Student: The target is a methyltransferase domain-containing protein from Mycobacteriales.

Target sequence: MSRLPDEYFDAMYRDARDPWSFEERWYEQRKRALTLAALPYPRFATAFEPGCSIGVLTADLLTRCDRVVATDIAQAALDSAAQRLGPAVTDGRVDLLPRSLDEPWPDETFDLIVLSEVGYYLDAAALEHAAAQAAEHLAPGGVVLAVHWRHSVEDYPLTGDAVHEILANRPDWVCTGRYRDRDVIVETFERPPALSVAERGGLTERPGRPSPDRVRRS

Starting binder: SKEEEQKKLVEKAKKLYKKYGGKLENFEKIRKELKEYSKEPKFKFISKIYLLRVIHDLQKALYFESQQ

All structures and effects here come from computation, with no experiment behind them. What does the first round's substitution, A13L in binder helix 1, do?

Tutor: Predicted binding stays about the same. Neither version has a reliable placement on the target, so contacts cannot tell us what the larger side chain does. The starting sequence remains the working design.

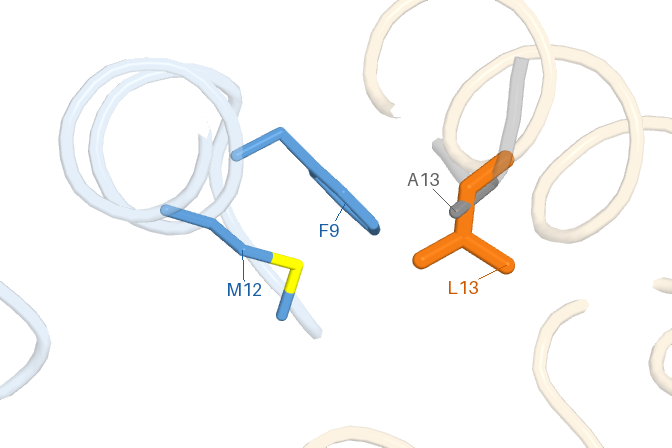
A13L near target Phe9 and Met12, with the old binder laid onto the new pose, the old side chain gray, the new one orange and target residues blue. Each close-up shows one of several predicted models, with close polar atoms joined by dashes; the text counts only contacts that most of the models share.

Student: What about L52E/A61P, both in helix 3?

Tutor: The pair underperforms in silico and is dropped. The binding mode is uncertain before and after. Proline tends to disrupt helices, and glutamate puts a charge in place of a hydrophobic group, but neither substitution can be singled out.

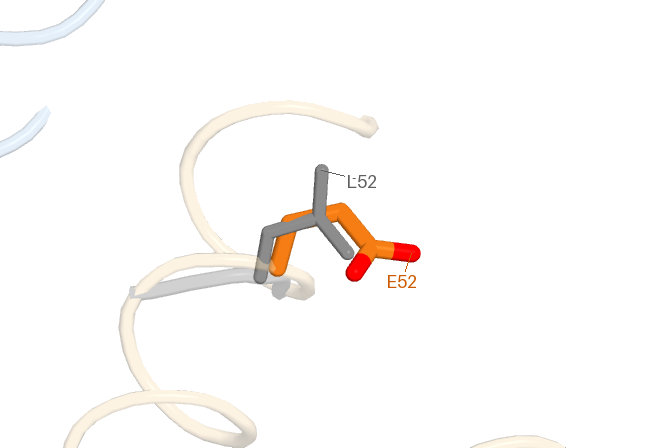
L52E, with the old binder laid onto the new pose and no target residue close enough to draw.

Student: And K35T/E36K in helix 2?

Tutor: There is no appreciable change in predicted binding. This shifts a positive charge along by one position and removes a negative one, but the binder still has no dependable docking position. The working design stands.

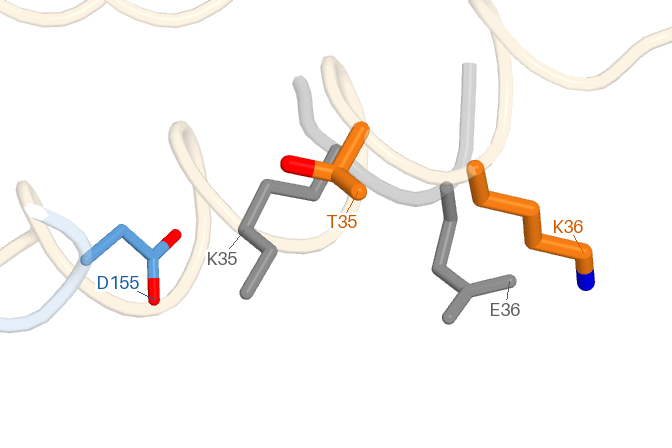
K35T/E36K, shown with target Asp155.

Student: How does A61W fare?

Tutor: It comes out about level in silico. The new tryptophan does settle against target Phe22, whereas the alanine version cannot be placed with confidence. That aromatic contact brings no clear advantage, so it is not kept.

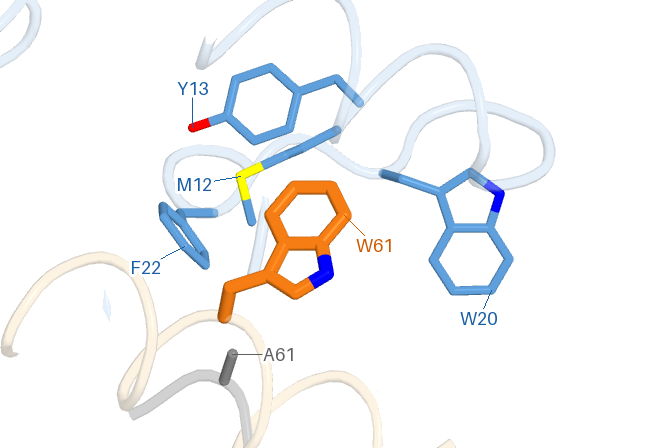
A61W among target Met12, Tyr13, Trp20 and Phe22.

Student: What does a smaller ring do there, with A61F?

Tutor: Again, predicted binding hardly moves, and this time the placement stays unresolved. Neither aromatic side chain offers a gain in this background, so the binder keeps Ala61.

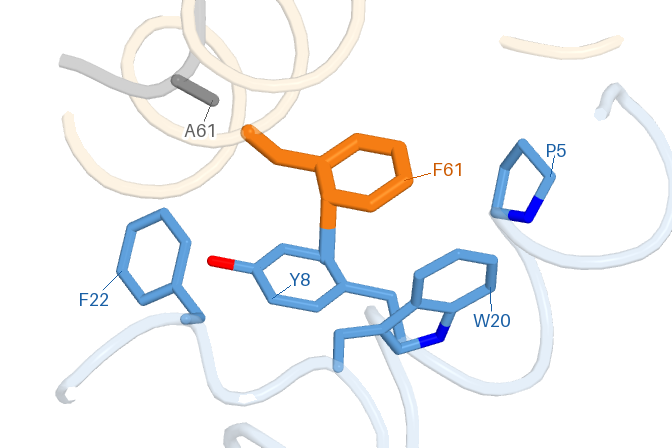
A61F with target Pro5, Tyr8, Trp20 and Phe22.

Student: What happens with Y17M in helix 1?

Tutor: It performs much like the working design in silico. A flexible methionine replaces the aromatic ring, but there are no trustworthy contacts to compare. Binder Tyr17 stays.

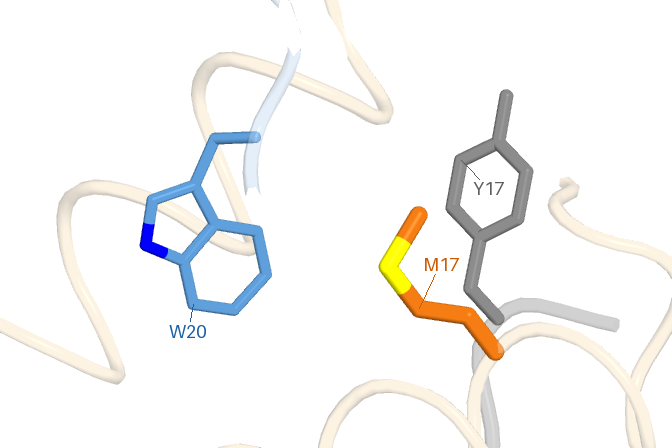
Y17M beside target Trp20.

Student: And R53H in helix 3?

Tutor: That is predicted to diminish binding, so the arginine stays. Histidine is shorter and mostly uncharged, so lost reach or charge may matter, although neither model is certain enough to show it.

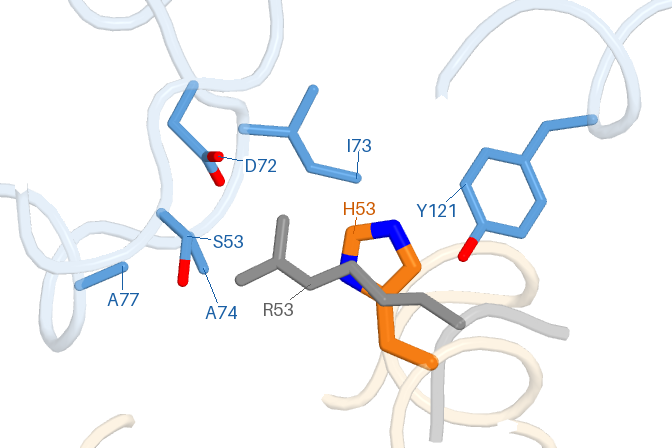
R53H with target Asp72, Ile73, Ala74 and Tyr121.

Student: What does K14F do in helix 1?

Tutor: The modelled interface improves, and K14F enters the working design. The binder now takes up a credible position, with its Phe14 against target Phe9, Pro19 and Trp20. These nonpolar rings probably suit a phenyl group better than a charged lysine.

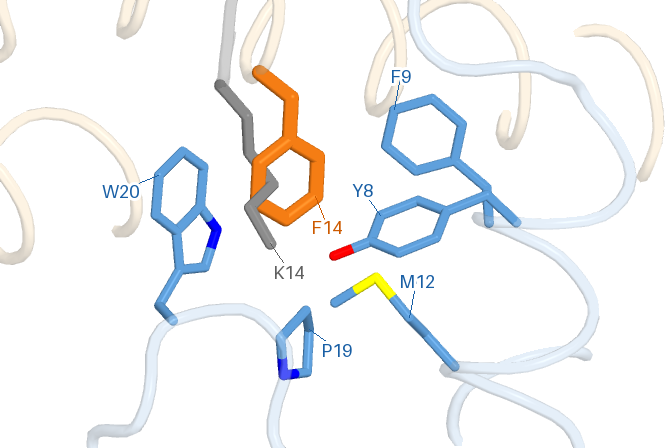
K14F with target Tyr8, Phe9, Met12, Pro19 and Trp20.

Student: On that background, how does V10K/Q59F turn out?

Tutor: Together they are predicted to boost binding, and both are carried forward. In helix 1, binder Val10 rests against target Tyr13, while Lys10 finds no lasting partner. In helix 3, binder Gln59 touches target Val153, and Phe59 reaches target Trp149 as well. Added aromatic packing is a plausible cause, but this round does not separate the two substitutions.

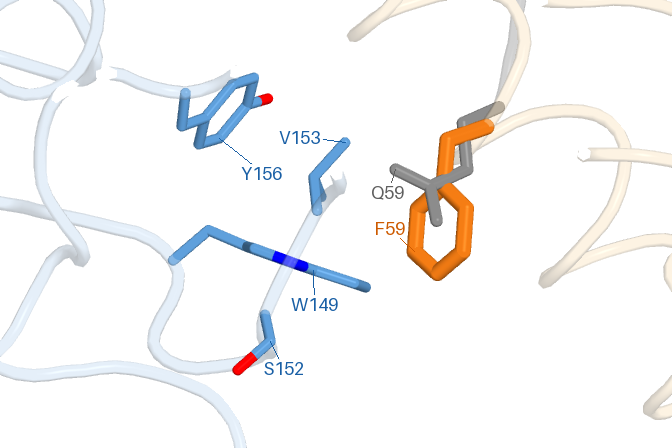
Q59F with target Trp149, Ser152, Val153 and Tyr156.

Student: What about reversing a charge in helix 1 with E11K?

Tutor: The computed result is essentially unchanged, so it is not adopted. Binder Glu11 has no persistent contact, and the lysine only grazes target Tyr13. The position seems too peripheral for its charge to matter much.

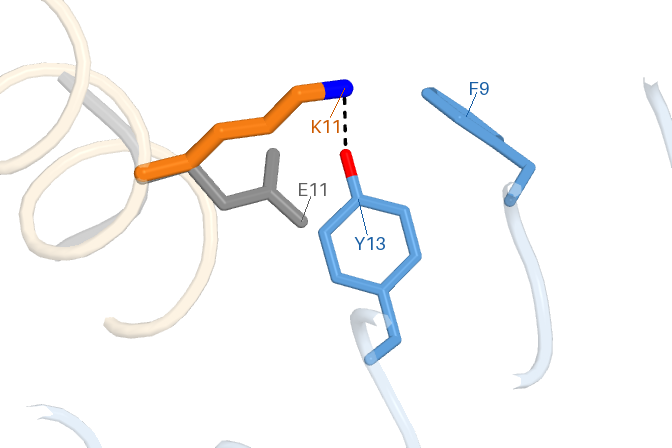
E11K near target Phe9 and Tyr13.

Student: And Q6H, in the same helix?

Tutor: Predicted binding holds steady. Binder Gln6 hydrogen-bonds to the backbone of target Ile73 and lies against target Ala74. Histidine keeps only the Ala74 contact, which suggests that the hydrogen bond contributes little. The working design retains glutamine.

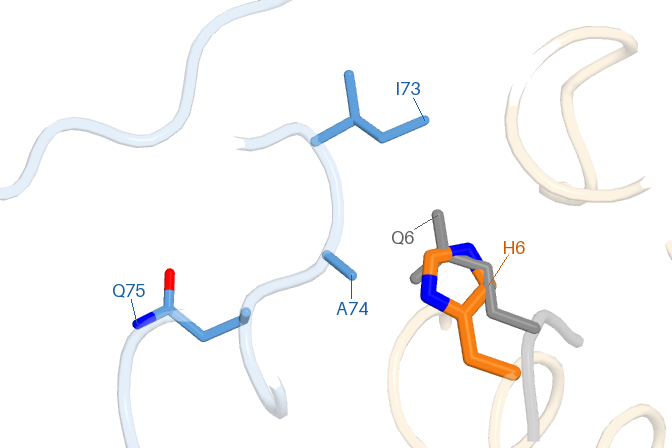
Q6H with target Ile73, Ala74 and Gln75.

Student: What follows from changing position 59 again, with F59R?

Tutor: The modelled interface deteriorates. Binder Phe59 sits against target Trp149 and Val153, but with arginine the binder can no longer be placed reliably. A charged group probably suits that hydrophobic surface poorly, given that both neutral glutamine and phenylalanine can sit there. Phe59 stays.

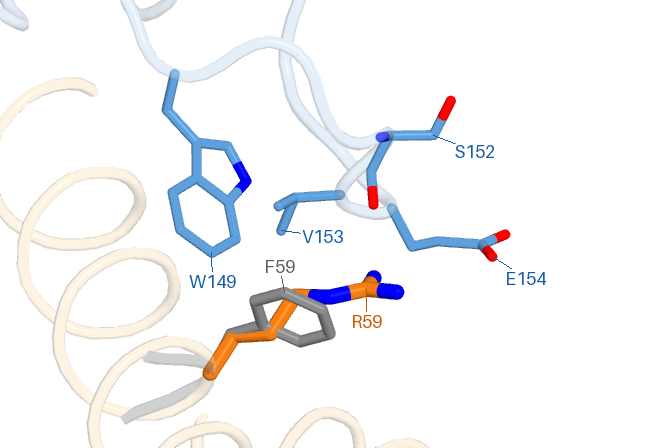
F59R, laid onto the earlier design's pose, with target Trp149, Ser152, Val153 and Glu154.

Student: How does F64L do, toward the end of helix 3?

Tutor: It outperforms the working design by a wide margin in silico and takes its place. Binder Phe64 contacts target Phe22, Arg25 and Tyr27, and leucine keeps the aromatic partners while giving up Arg25. Elsewhere, binder Phe59 and Tyr63 now press against target His151, and Tyr63 also hydrogen-bonds to it. The smaller side chain may let the helix seat better, so the benefit could arise away from the substituted position.

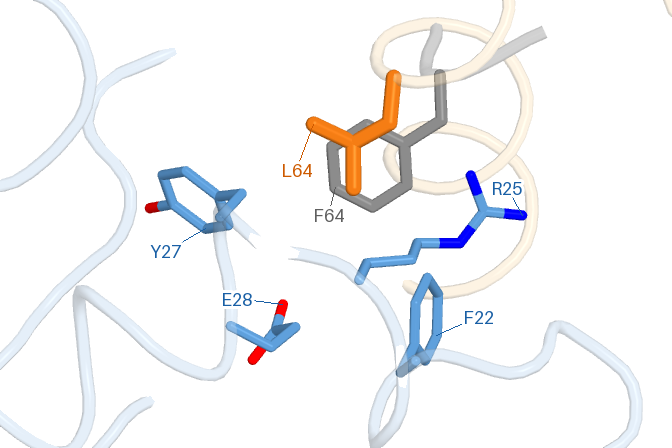
F64L with target Phe22, Arg25, Tyr27 and Glu28.

Student: What about F27I in helix 2?

Tutor: It is predicted to diminish binding sharply and is discarded. Binder Phe27 leans on target Val153, whereas isoleucine makes no stable contact with the target. Binder Phe59 also loses target His151. The shorter, branched side chain apparently cannot span the gap, and the ring may also help hold its neighbours in place.

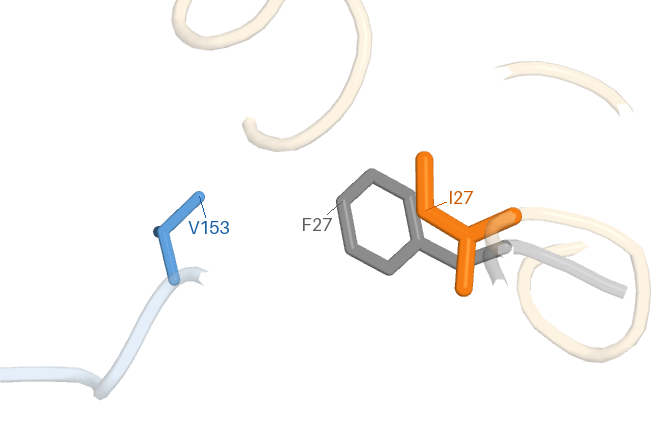
F27I beside target Val153.

Student: What is the effect of L52K in helix 3?

Tutor: The variant underperforms in silico, so leucine remains. Binder Leu52 nestles against target Tyr121, Asp155 and Pro157. Lysine keeps Tyr121 and Pro157 and adds a hydrogen bond to the Tyr121 backbone, but loses Asp155 despite their opposite charges. Binder Glu3 gains target Gln75, while binder Ile49 loses target Tyr121 and binder Phe59 loses target His151. The new contacts seem not to repay the disturbed packing.

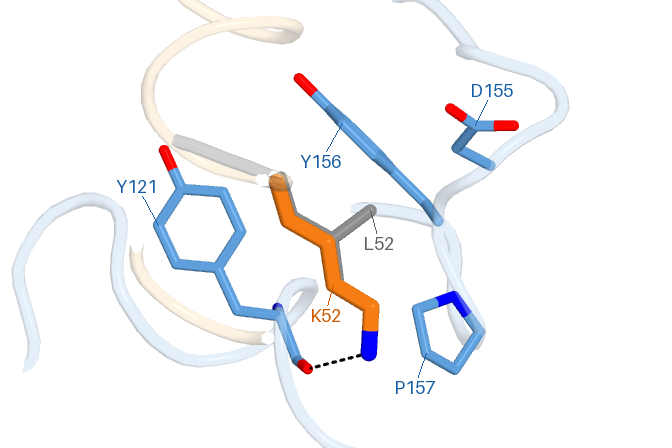
L52K with target Tyr121, Asp155, Tyr156 and Pro157.

Student: And H56N, one helical turn along?

Tutor: The modelled interface deteriorates severely, and the substitution is rejected. Binder His56 hydrogen-bonds to target Tyr120 and Tyr156 while fitting against them and against target Tyr121 and Trp149. Asparagine offers only a hydrogen bond to Tyr121, and binder Phe59 again loses target His151. This aromatic pocket appears to favor a ring that both fills space and forms hydrogen bonds.

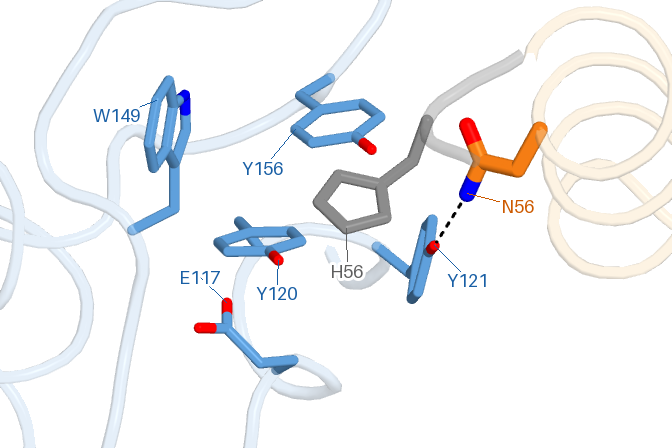
H56N with target Glu117, Tyr120, Tyr121, Trp149 and Tyr156.

Student: Which design is best overall?

Tutor: The one carrying V10K/K14F/Q59F/F64L. It far outperforms the start in silico, and its interface is predicted with confidence.

Final binder: SKEEEQKKLKEKAFKLYKKYGGKLENFEKIRKELKEYSKEPKFKFISKIYLLRVIHDLFKALYLESQQ

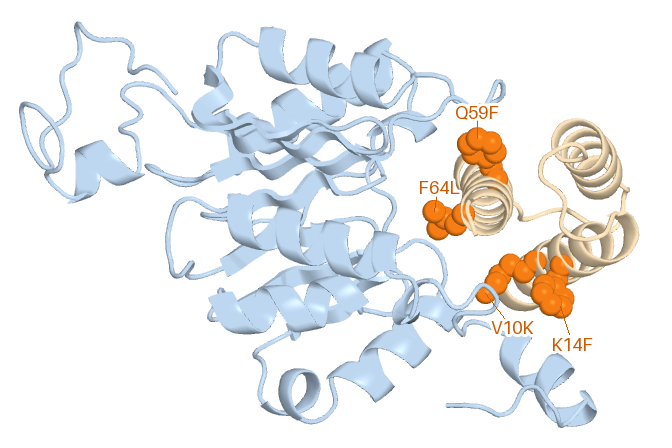
The whole final complex, with the target pale blue, the binder pale orange and the side chains that differ from the start as orange spheres.

Student: So what does this target want from a binder?

Tutor: The predictions favor close packing on its aromatic surfaces, mainly through binder helix 3. That means histidine at 56 in the pocket of target Tyr120, Tyr121, Trp149 and Tyr156, and hydrophobic leucine at 52 against target Tyr121 and Pro157. It also means phenylalanine at 59 against target Trp149, His151 and Val153, and leucine in preference to phenylalanine at 64, beside target Phe22 and Tyr27. From the other helices, they favor phenylalanine at 14 on target Trp20 and at 27 on target Val153.

Polar contacts accompany this packing in the final model. Binder Tyr63 hydrogen-bonds to target His151. Salt bridges join binder Arg53 to target Asp72, binder Arg31 to target Glu154 and Asp155, binder Lys35 to target Asp155, binder Lys60 to target Glu28, and binder Glu65 to target Arg25. Of these positions, only 53 is varied alone, and there arginine is preferred to histidine.

The predictions argue against positive charges at binder positions 52 and 59, against trading the rings at 27 and 56 for smaller side chains, and against combining glutamate at 52 with proline at 61. They also favor preserving packing across the whole interface over gaining an isolated hydrogen bond.